# Designing a minibinder for an LGFP repeat-containing protein

Our target is an LGFP repeat-containing protein from Mycobacteriaceae: MAPSSTGAAPTSTQIAGKNGTEYTVEGPILAKWETLNDEQKKDLGAPYDNQKNTLDNSGVYQQYDGGVLIYRNGGPVYLVWGKIRDAWNDNQASQGKLGYPTADEMKEPDGSYKSTFEHGTITWKEGDEKATVTAS

We start from this 72-residue minibinder: QHLQQELDFIGYDKYSKEIKKEAKEFVKKAEKKAKKNKKAKSYKVTLNDIEFLFAKFYDDKGKEIGRIDYHQ

Predicted starting complex, target first:
Amino acid sequence: MAPSSTGAAPTSTQIAGKNGTEYTVEGPILAKWETLNDEQKKDLGAPYDNQKNTLDNSGVYQQYDGGVLIYRNGGPVYLVWGKIRDAWNDNQASQGKLGYPTADEMKEPDGSYKSTFEHGTITWKEGDEKATVTAS
Amino acid sequence: QHLQQELDFIGYDKYSKEIKKEAKEFVKKAEKKAKKNKKAKSYKVTLNDIEFLFAKFYDDKGKEIGRIDYHQ
């Protein structure tokens, strides 16, 4: 029986950004980052800042070269990146009409990518300049 | 003369005095950039807690024709 990892709390680690500055990756965000496969880590790239609270303190995020890891307090960490991240930021990100992500990006049967948010979705088809926002 | 401005500043009152000053300066920078681009008919400056300050410029059909970011 393999040793259980349940006896250790999430720790922190230092990850060097592109400029060599070390940033702290910690807590739930570190736990999520460790679940990413090698290709996802390559696409996400390095952090370029430490984690921060969202404006109303309802969540925590950390910025990476290729995306953002973010959670609403008490909830899971999700990855938002690419053209979907652009569209989300255009709509005030966590503080806007869509709210926080509620799942990681998923590939749809038609080949497009979809991210779900508290109050809507964003879809993007590879090759399009912009993602499509559907607020609910 | 038909250059239209939109400011997308949710929660502006919650930001520090320093951030508010930076936002006002960035709006002026965005305006100057927009005035130099004859195709630009509108621009939108966004302040959000994650991406911070950025501006996008649009032509008369609403197509994005440029962007500037605070950190670049």
């Amino acid at each position: 029986m393999a040793p259980s990892s349940t006896g250790a709390a999430p720790t922190s680690t230092q990850i060097a950004g592109k400029n060599g500055t070390e940033y702290t990756v910690e807590g739930p965000i570190l736990a999520k980052w460790e679940t990413l496969n090698d290709e996802q880590k390559k696409d996400l790239g390095a952090p370029y800042d430490n984690q921060k609270n969202t404006l109303d303190n309802s969540g925590v995020y950390q910025q990476y070269d290729g995306g953002v890891l973010i959670y609403r307090n008490g909830g899971p960490v999700y990855l938002v990146w690419g053209k979907i991240r652009d569209a989300w930021n255009d709509n005030q990100a966590s503080q806007g009409k869509l709210g926080y992500p509620t799942a990681d990006e998923m590939k749809e049967p038609d080949g497009s990518y979809k991210s779900t948010f508290e109050h809507g979705t964003i879809t993007w088809k590879e090759g399009d300049e912009k993602a499509t926002v559907t607020a609910s | 003369q038909h250059l239209q401005q939109e400011l997308d500043f949710i929660g502006y009152d919650k930001y520090s005095k320093e951030i508010k000053k930076e936002a006002k300066e960035f709006v002026k920078k965005a305006e100057k950039k927009a005035k130099k681009n004859k195709k630009a008919k509108s621009y939108k400056v966004t302040l959000n807690d994650i991406e911070f300050l950025f501006a996008k410029f649009y032509d008369d059909k609403g197509k994005e024709i440029g962007r500037i970011d605070y950190h670049q």

Every structure and every binding outcome here is a computational prediction, with nothing measured.

Round 1. We try isoleucine in place of Asp8, and predicted binding drops. On the binder's first strand, Asp8 rests against target Gln92 and hydrogen-bonds to it through both backbone and side chain. Isoleucine cannot make the side-chain bond, which may explain the loss, though the variant has no reliable pose to inspect. The starting sequence remains our working design.

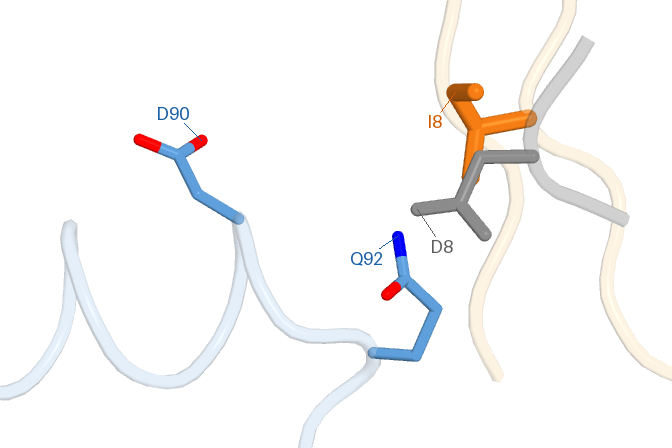
Isoleucine in place of Asp8 near target Asp90 and Gln92, with the old side chain gray, the new one orange and target residues blue. Throughout, dashed lines are the polar contacts of just the one model drawn; some don't hold up in repeat predictions, and the text doesn't count them.

Round 2. With proline in place of Glu51, the design behaves as a compromised binder in the prediction. This loop glutamate forms a salt bridge with target Arg85 and a hydrogen bond with target Asn89. Proline offers neither and also restricts the backbone. With no dependable pose, we cannot separate those effects. We keep Glu51.

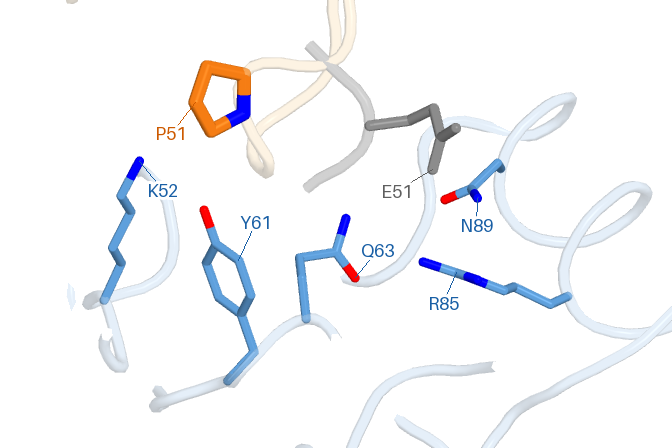
Proline in place of Glu51, laid onto the earlier pose, with target Lys52, Arg85 and Asn89.

Round 3. Modelled with the target, the variant with glutamate in place of Asp8 seems a weaker binder. The charge is unchanged, yet the complex is again uncertain. Taken with the isoleucine result, this suggests that the contact with target Gln92 needs a polar group at aspartate's shorter reach. Asp8 stays.

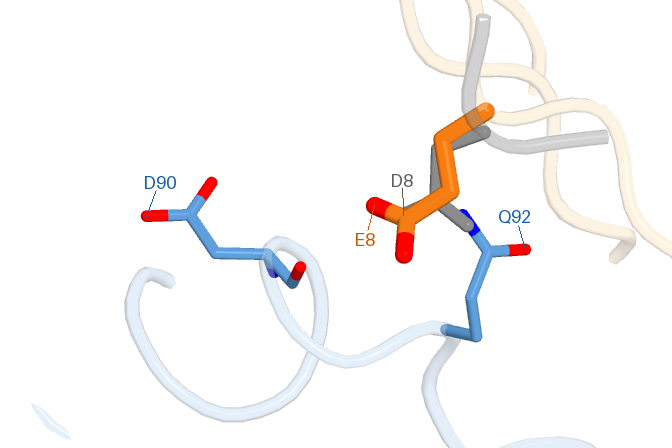
Glutamate in place of Asp8, beside target Asp90 and Gln92.

Round 4. We try glutamine in place of Asp49, and computed binding holds about steady. In this binder loop, either residue lies against target Thr54, Leu55 and Gln95, hydrogen-bonds to the backbone of Leu55, and uses its own backbone to bond to target Tyr61. The negative charge therefore looks dispensable, but with nothing gained we keep aspartate.

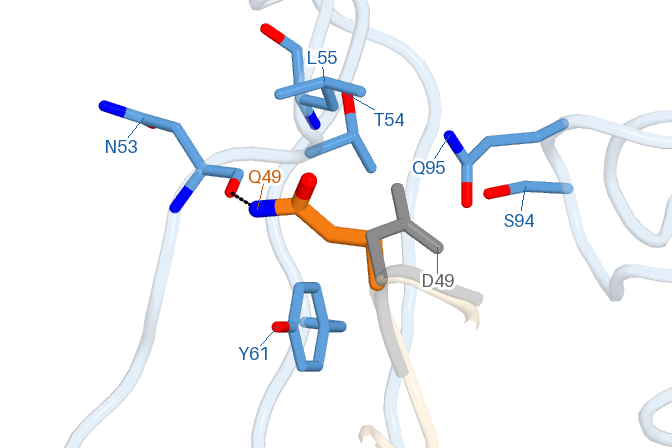
Glutamine in place of Asp49, among target Thr54, Leu55, Tyr61 and Gln95.

Round 5. Glutamate in place of Asp49 gives what is predicted to be a poorer binder. No trustworthy pose shows what becomes of the contacts around target Leu55. Glutamine has a similar length and aspartate the same charge, so the trouble may be the combination, a charge carried farther out. We stay with Asp49.

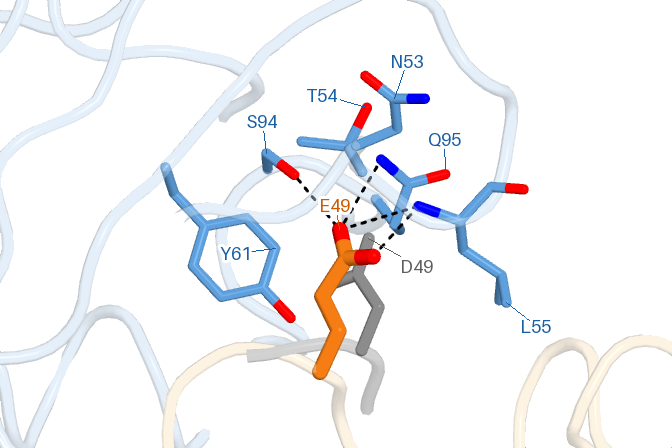
Glutamate in place of Asp49, among target Thr54, Leu55, Tyr61 and Gln95.

Round 6. The variant with glutamate in place of Ile19, modelled in the complex, appears to be a far stronger binder. The position lies in the binder's first helix, and neither residue makes a consistent contact with the target, so the contacts do not explain the gain. Perhaps glutamate suits the binder's own lysine-rich helix better. This becomes the working design.

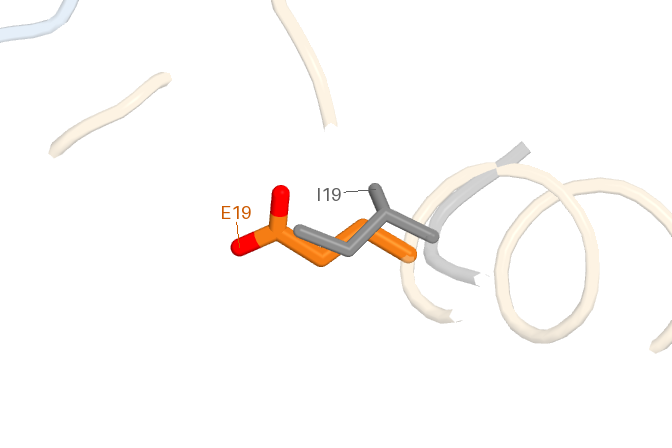
Glutamate in place of Ile19, with no target residue close enough to draw.

Round 7. We try leucine in place of Ile50, and predicted binding falls sharply. This loop isoleucine nestles against target Tyr61 and Ala93, with its backbone bonded to target Gln63. Leucine keeps those contacts and also reaches target Ile70 and Trp88. Elsewhere, though, binder Asp8 and Leu47 lose contacts with target Gln92, and binder Lys14 leaves target Leu55. Moving the side chain's branch point may shift how the whole binder sits. We retain Ile50.

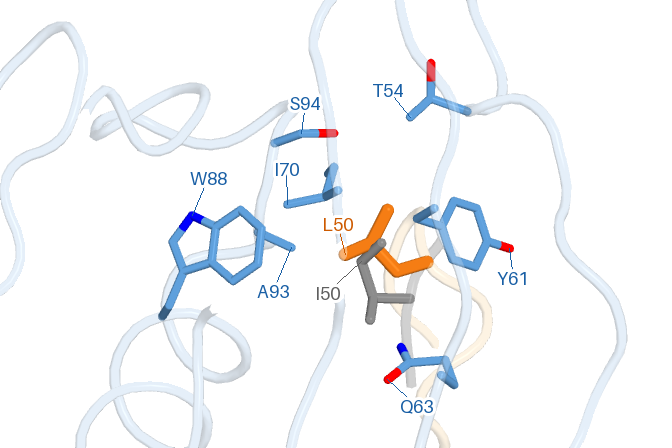
Leucine in place of Ile50, with target Tyr61, Gln63, Ile70, Trp88 and Ala93.

Round 8. With leucine in place of Ile10, the design behaves as an improved binder in the model. Isoleucine in this loop touches target Gln92, while leucine touches both Gln92 and Gln95. Its shape probably lets it cover more of these glutamines, whose side chains offer nonpolar surface below their polar tips. Leu10 joins Glu19 in the working design.

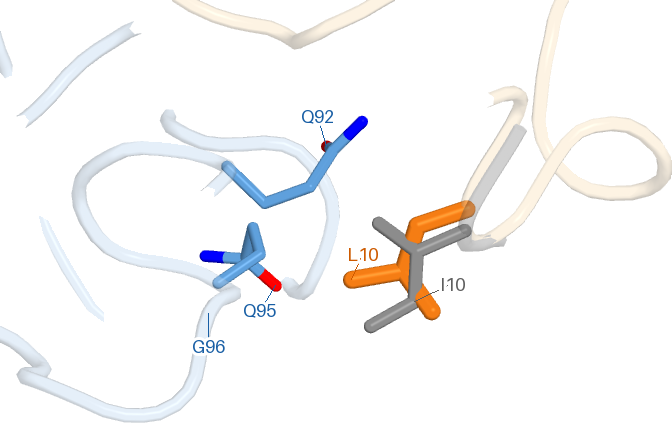
Leucine in place of Ile10, near target Gln92, Gln95 and Gly96.

Round 9. Modelled with methionine in place of Leu47, the binder looks far weaker. Leu47, on the second strand, hydrogen-bonds through its backbone to target Gln92. Methionine makes no lasting target contact, and binder Asp8 loses its own backbone bond to Gln92 too. Leucine's side chain may be what holds this backbone in position, and it stays.

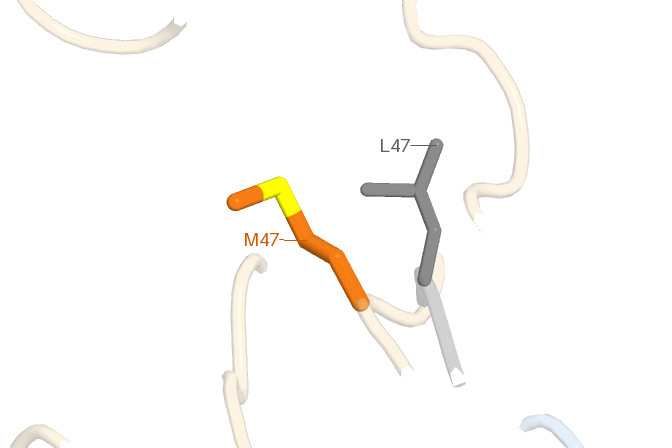
Methionine in place of Leu47, with no target residue within drawing range.

Round 10. We try tyrosine in place of Phe52, and binding drops, according to the model. The loop phenylalanine has no regular target contact, whereas tyrosine leans on target Arg85 and Asn89. Meanwhile, binder Asp8 and Leu10 lose their packing against target Gln92. The new contact seems to come at the expense of more useful ones, so we keep Phe52.

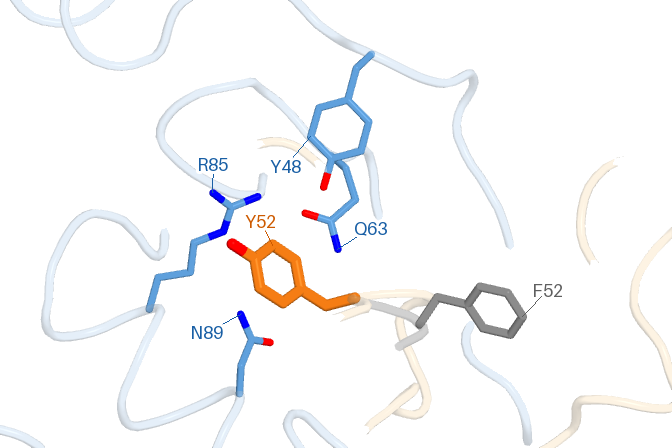
Tyrosine in place of Phe52, with target Tyr48, Gln63, Arg85 and Asn89.

Round 11. Leucine in place of Glu51 yields a compromised binder in the prediction. It gives up the salt bridge to target Arg85 and the hydrogen bond to target Asn89, settling against target Lys52 instead. As with proline, losing those polar links is a likely cause, and Glu51 stays. Binder Glu19 gains a salt bridge to target Lys52 here, as in rounds 7, 9 and 10, but it rescues none of these variants.

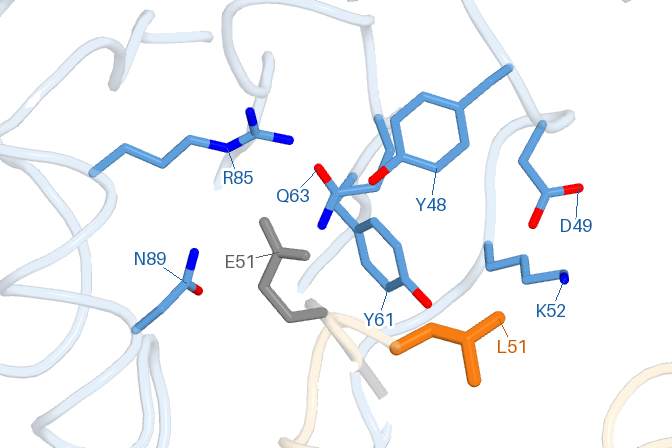
Leucine in place of Glu51, with target Lys52, Arg85 and Asn89.

Round 12. The variant with methionine in place of Lys56 appears weaker in the modelled complex. From the third strand, lysine forms a salt bridge with target Asp90, although it also sits near the like charge of target Lys130. Methionine merely rests against Asp90, which now pairs with binder Arg67. The original bridge seems worth the nearby repulsion, and we keep Lys56.

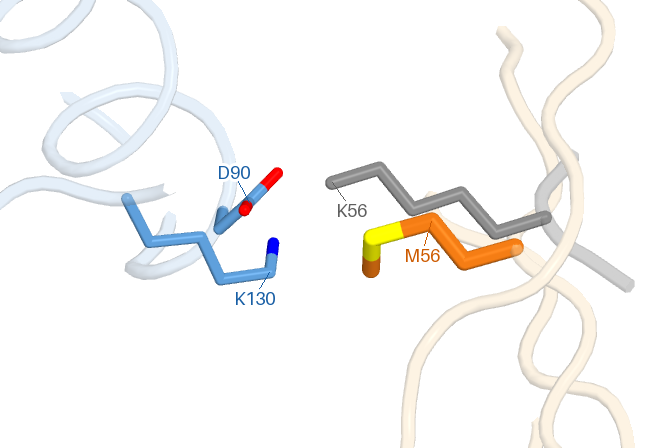
Methionine in place of Lys56, near target Asp90 and Lys130.

Round 13. We try tyrosine in place of Phe54, and predicted binding rises. On the third strand, either ring lies against target Asn89, but tyrosine adds hydrogen bonds to the backbone of target Asn89 and Asp90 and to the Asp90 side chain. Its hydroxyl probably accounts for the gain, though binder Lys56 also sheds its close approach to target Lys130. Tyr54 enters the working design.

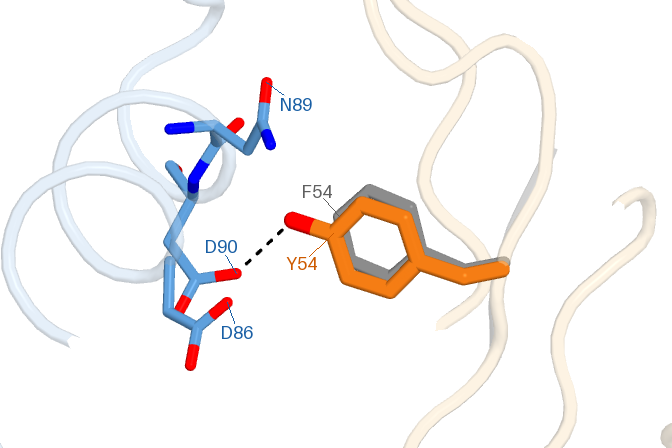
Tyrosine in place of Phe54, beside target Asp86, Asn89 and Asp90.

Round 14. With proline in place of Tyr15, the design is predicted to be a severely compromised binder. The loop tyrosine covers target Leu55, while proline makes no sustained contact. Binder Asp8 also loses its hydrogen bonds and packing with target Gln92, suggesting that removing the ring or constraining the loop disturbs the wider interface. We keep Tyr15.

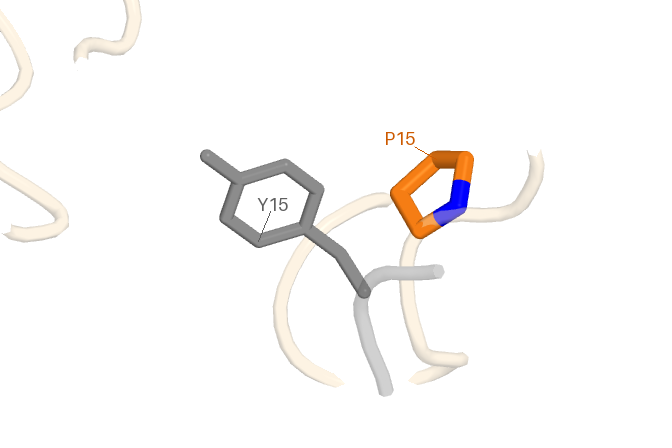
Proline in place of Tyr15, with the old binder laid onto the new pose and no target residue near enough to draw.

Round 15. Modelled in the complex, the variant with asparagine in place of Tyr54 seems a weaker binder. Asparagine only grazes target Asp90, losing tyrosine's hydrogen bonds and its packing against target Asn89. Polarity alone is apparently insufficient, with the ring supplying both surface and reach. Tyr54 remains.

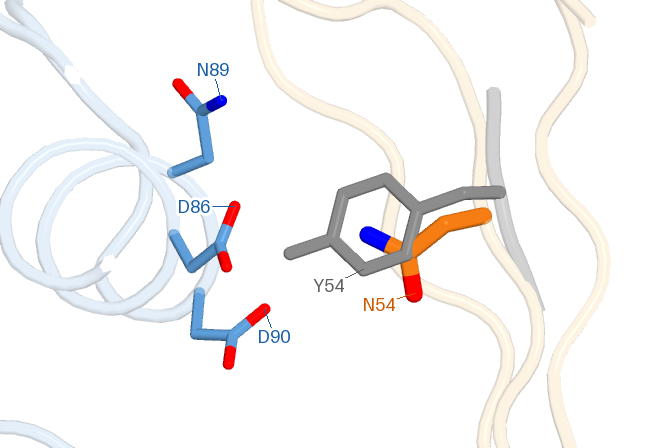
Asparagine in place of Tyr54, beside target Asp86, Asn89 and Asp90.

Round 16. We try aspartate in place of Asn48, and computed binding drops steeply. This second-strand asparagine hydrogen-bonds to the backbone and side chain of target Asn89 and lies against target Gln92. Aspartate scarcely brushes either residue. It has nearly the same shape but carries a charge and lacks the amide's hydrogen-bond donor, which plausibly explains the loss. Asn48 stays.

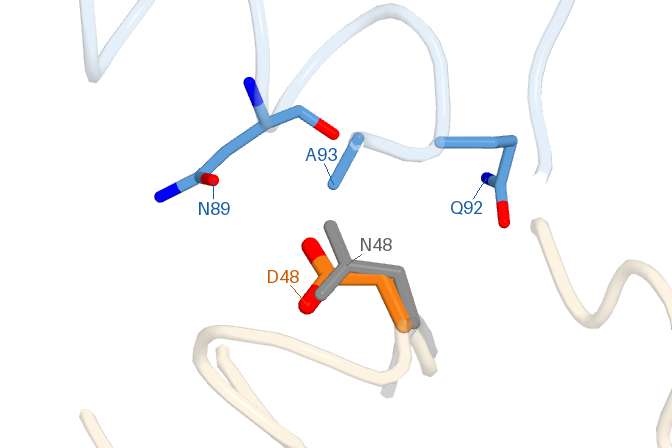
Aspartate in place of Asn48, with target Asn89, Gln92 and Ala93.

The best design overall carries Leu10, Glu19 and Tyr54, and is predicted to bind far better than the start, with a confidently modelled interface: QHLQQELDFLGYDKYSKEEKKEAKEFVKKAEKKAKKNKKAKSYKVTLNDIEFLYAKFYDDKGKEIGRIDYHQ

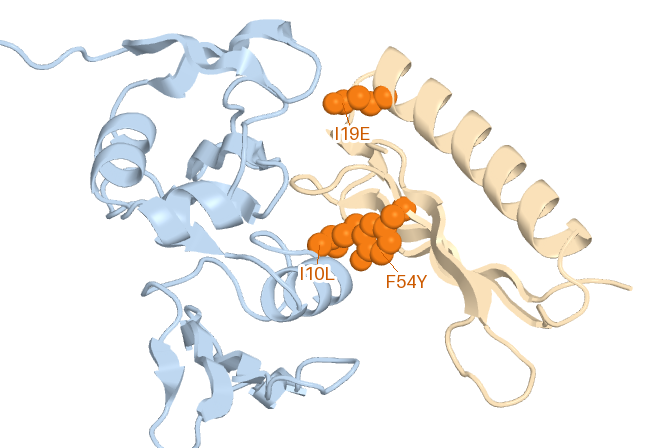
The whole final complex, with the target pale blue, the binder pale orange, and the changed side chains Leu10, Glu19 and Tyr54 as orange spheres.

So what does this target want? The predictions favor a binder that surrounds target Gln92, using a short polar aspartate at 8, leucines at 10 and 47, and a neutral amide at 48. Many of the variants predicted to be weaker lose contacts with that glutamine, even when the replacement lies elsewhere.

Along the target's helix, they favor binder Glu51 opposite Arg85, binder Lys56 opposite Asp90, and binder Tyr54 bringing both a ring and a hydroxyl to Asn89 and Asp90. Against target Leu55, they favor an aromatic residue at binder position 15 and aspartate or glutamine at 49, with isoleucine at 50 fitting against target Tyr61 and Ala93. Glutamate at 19 is strongly favored, for reasons the contacts leave open.

The predictions argue against proline at 15 or 51, longer acids at 8 or 49, an acid at 48, and trading salt bridges for nonpolar contact. They also argue against assuming that a similar side chain is safe, as positions 47, 50 and 52 show. Here, added contacts help only when the hold on target Gln92 survives.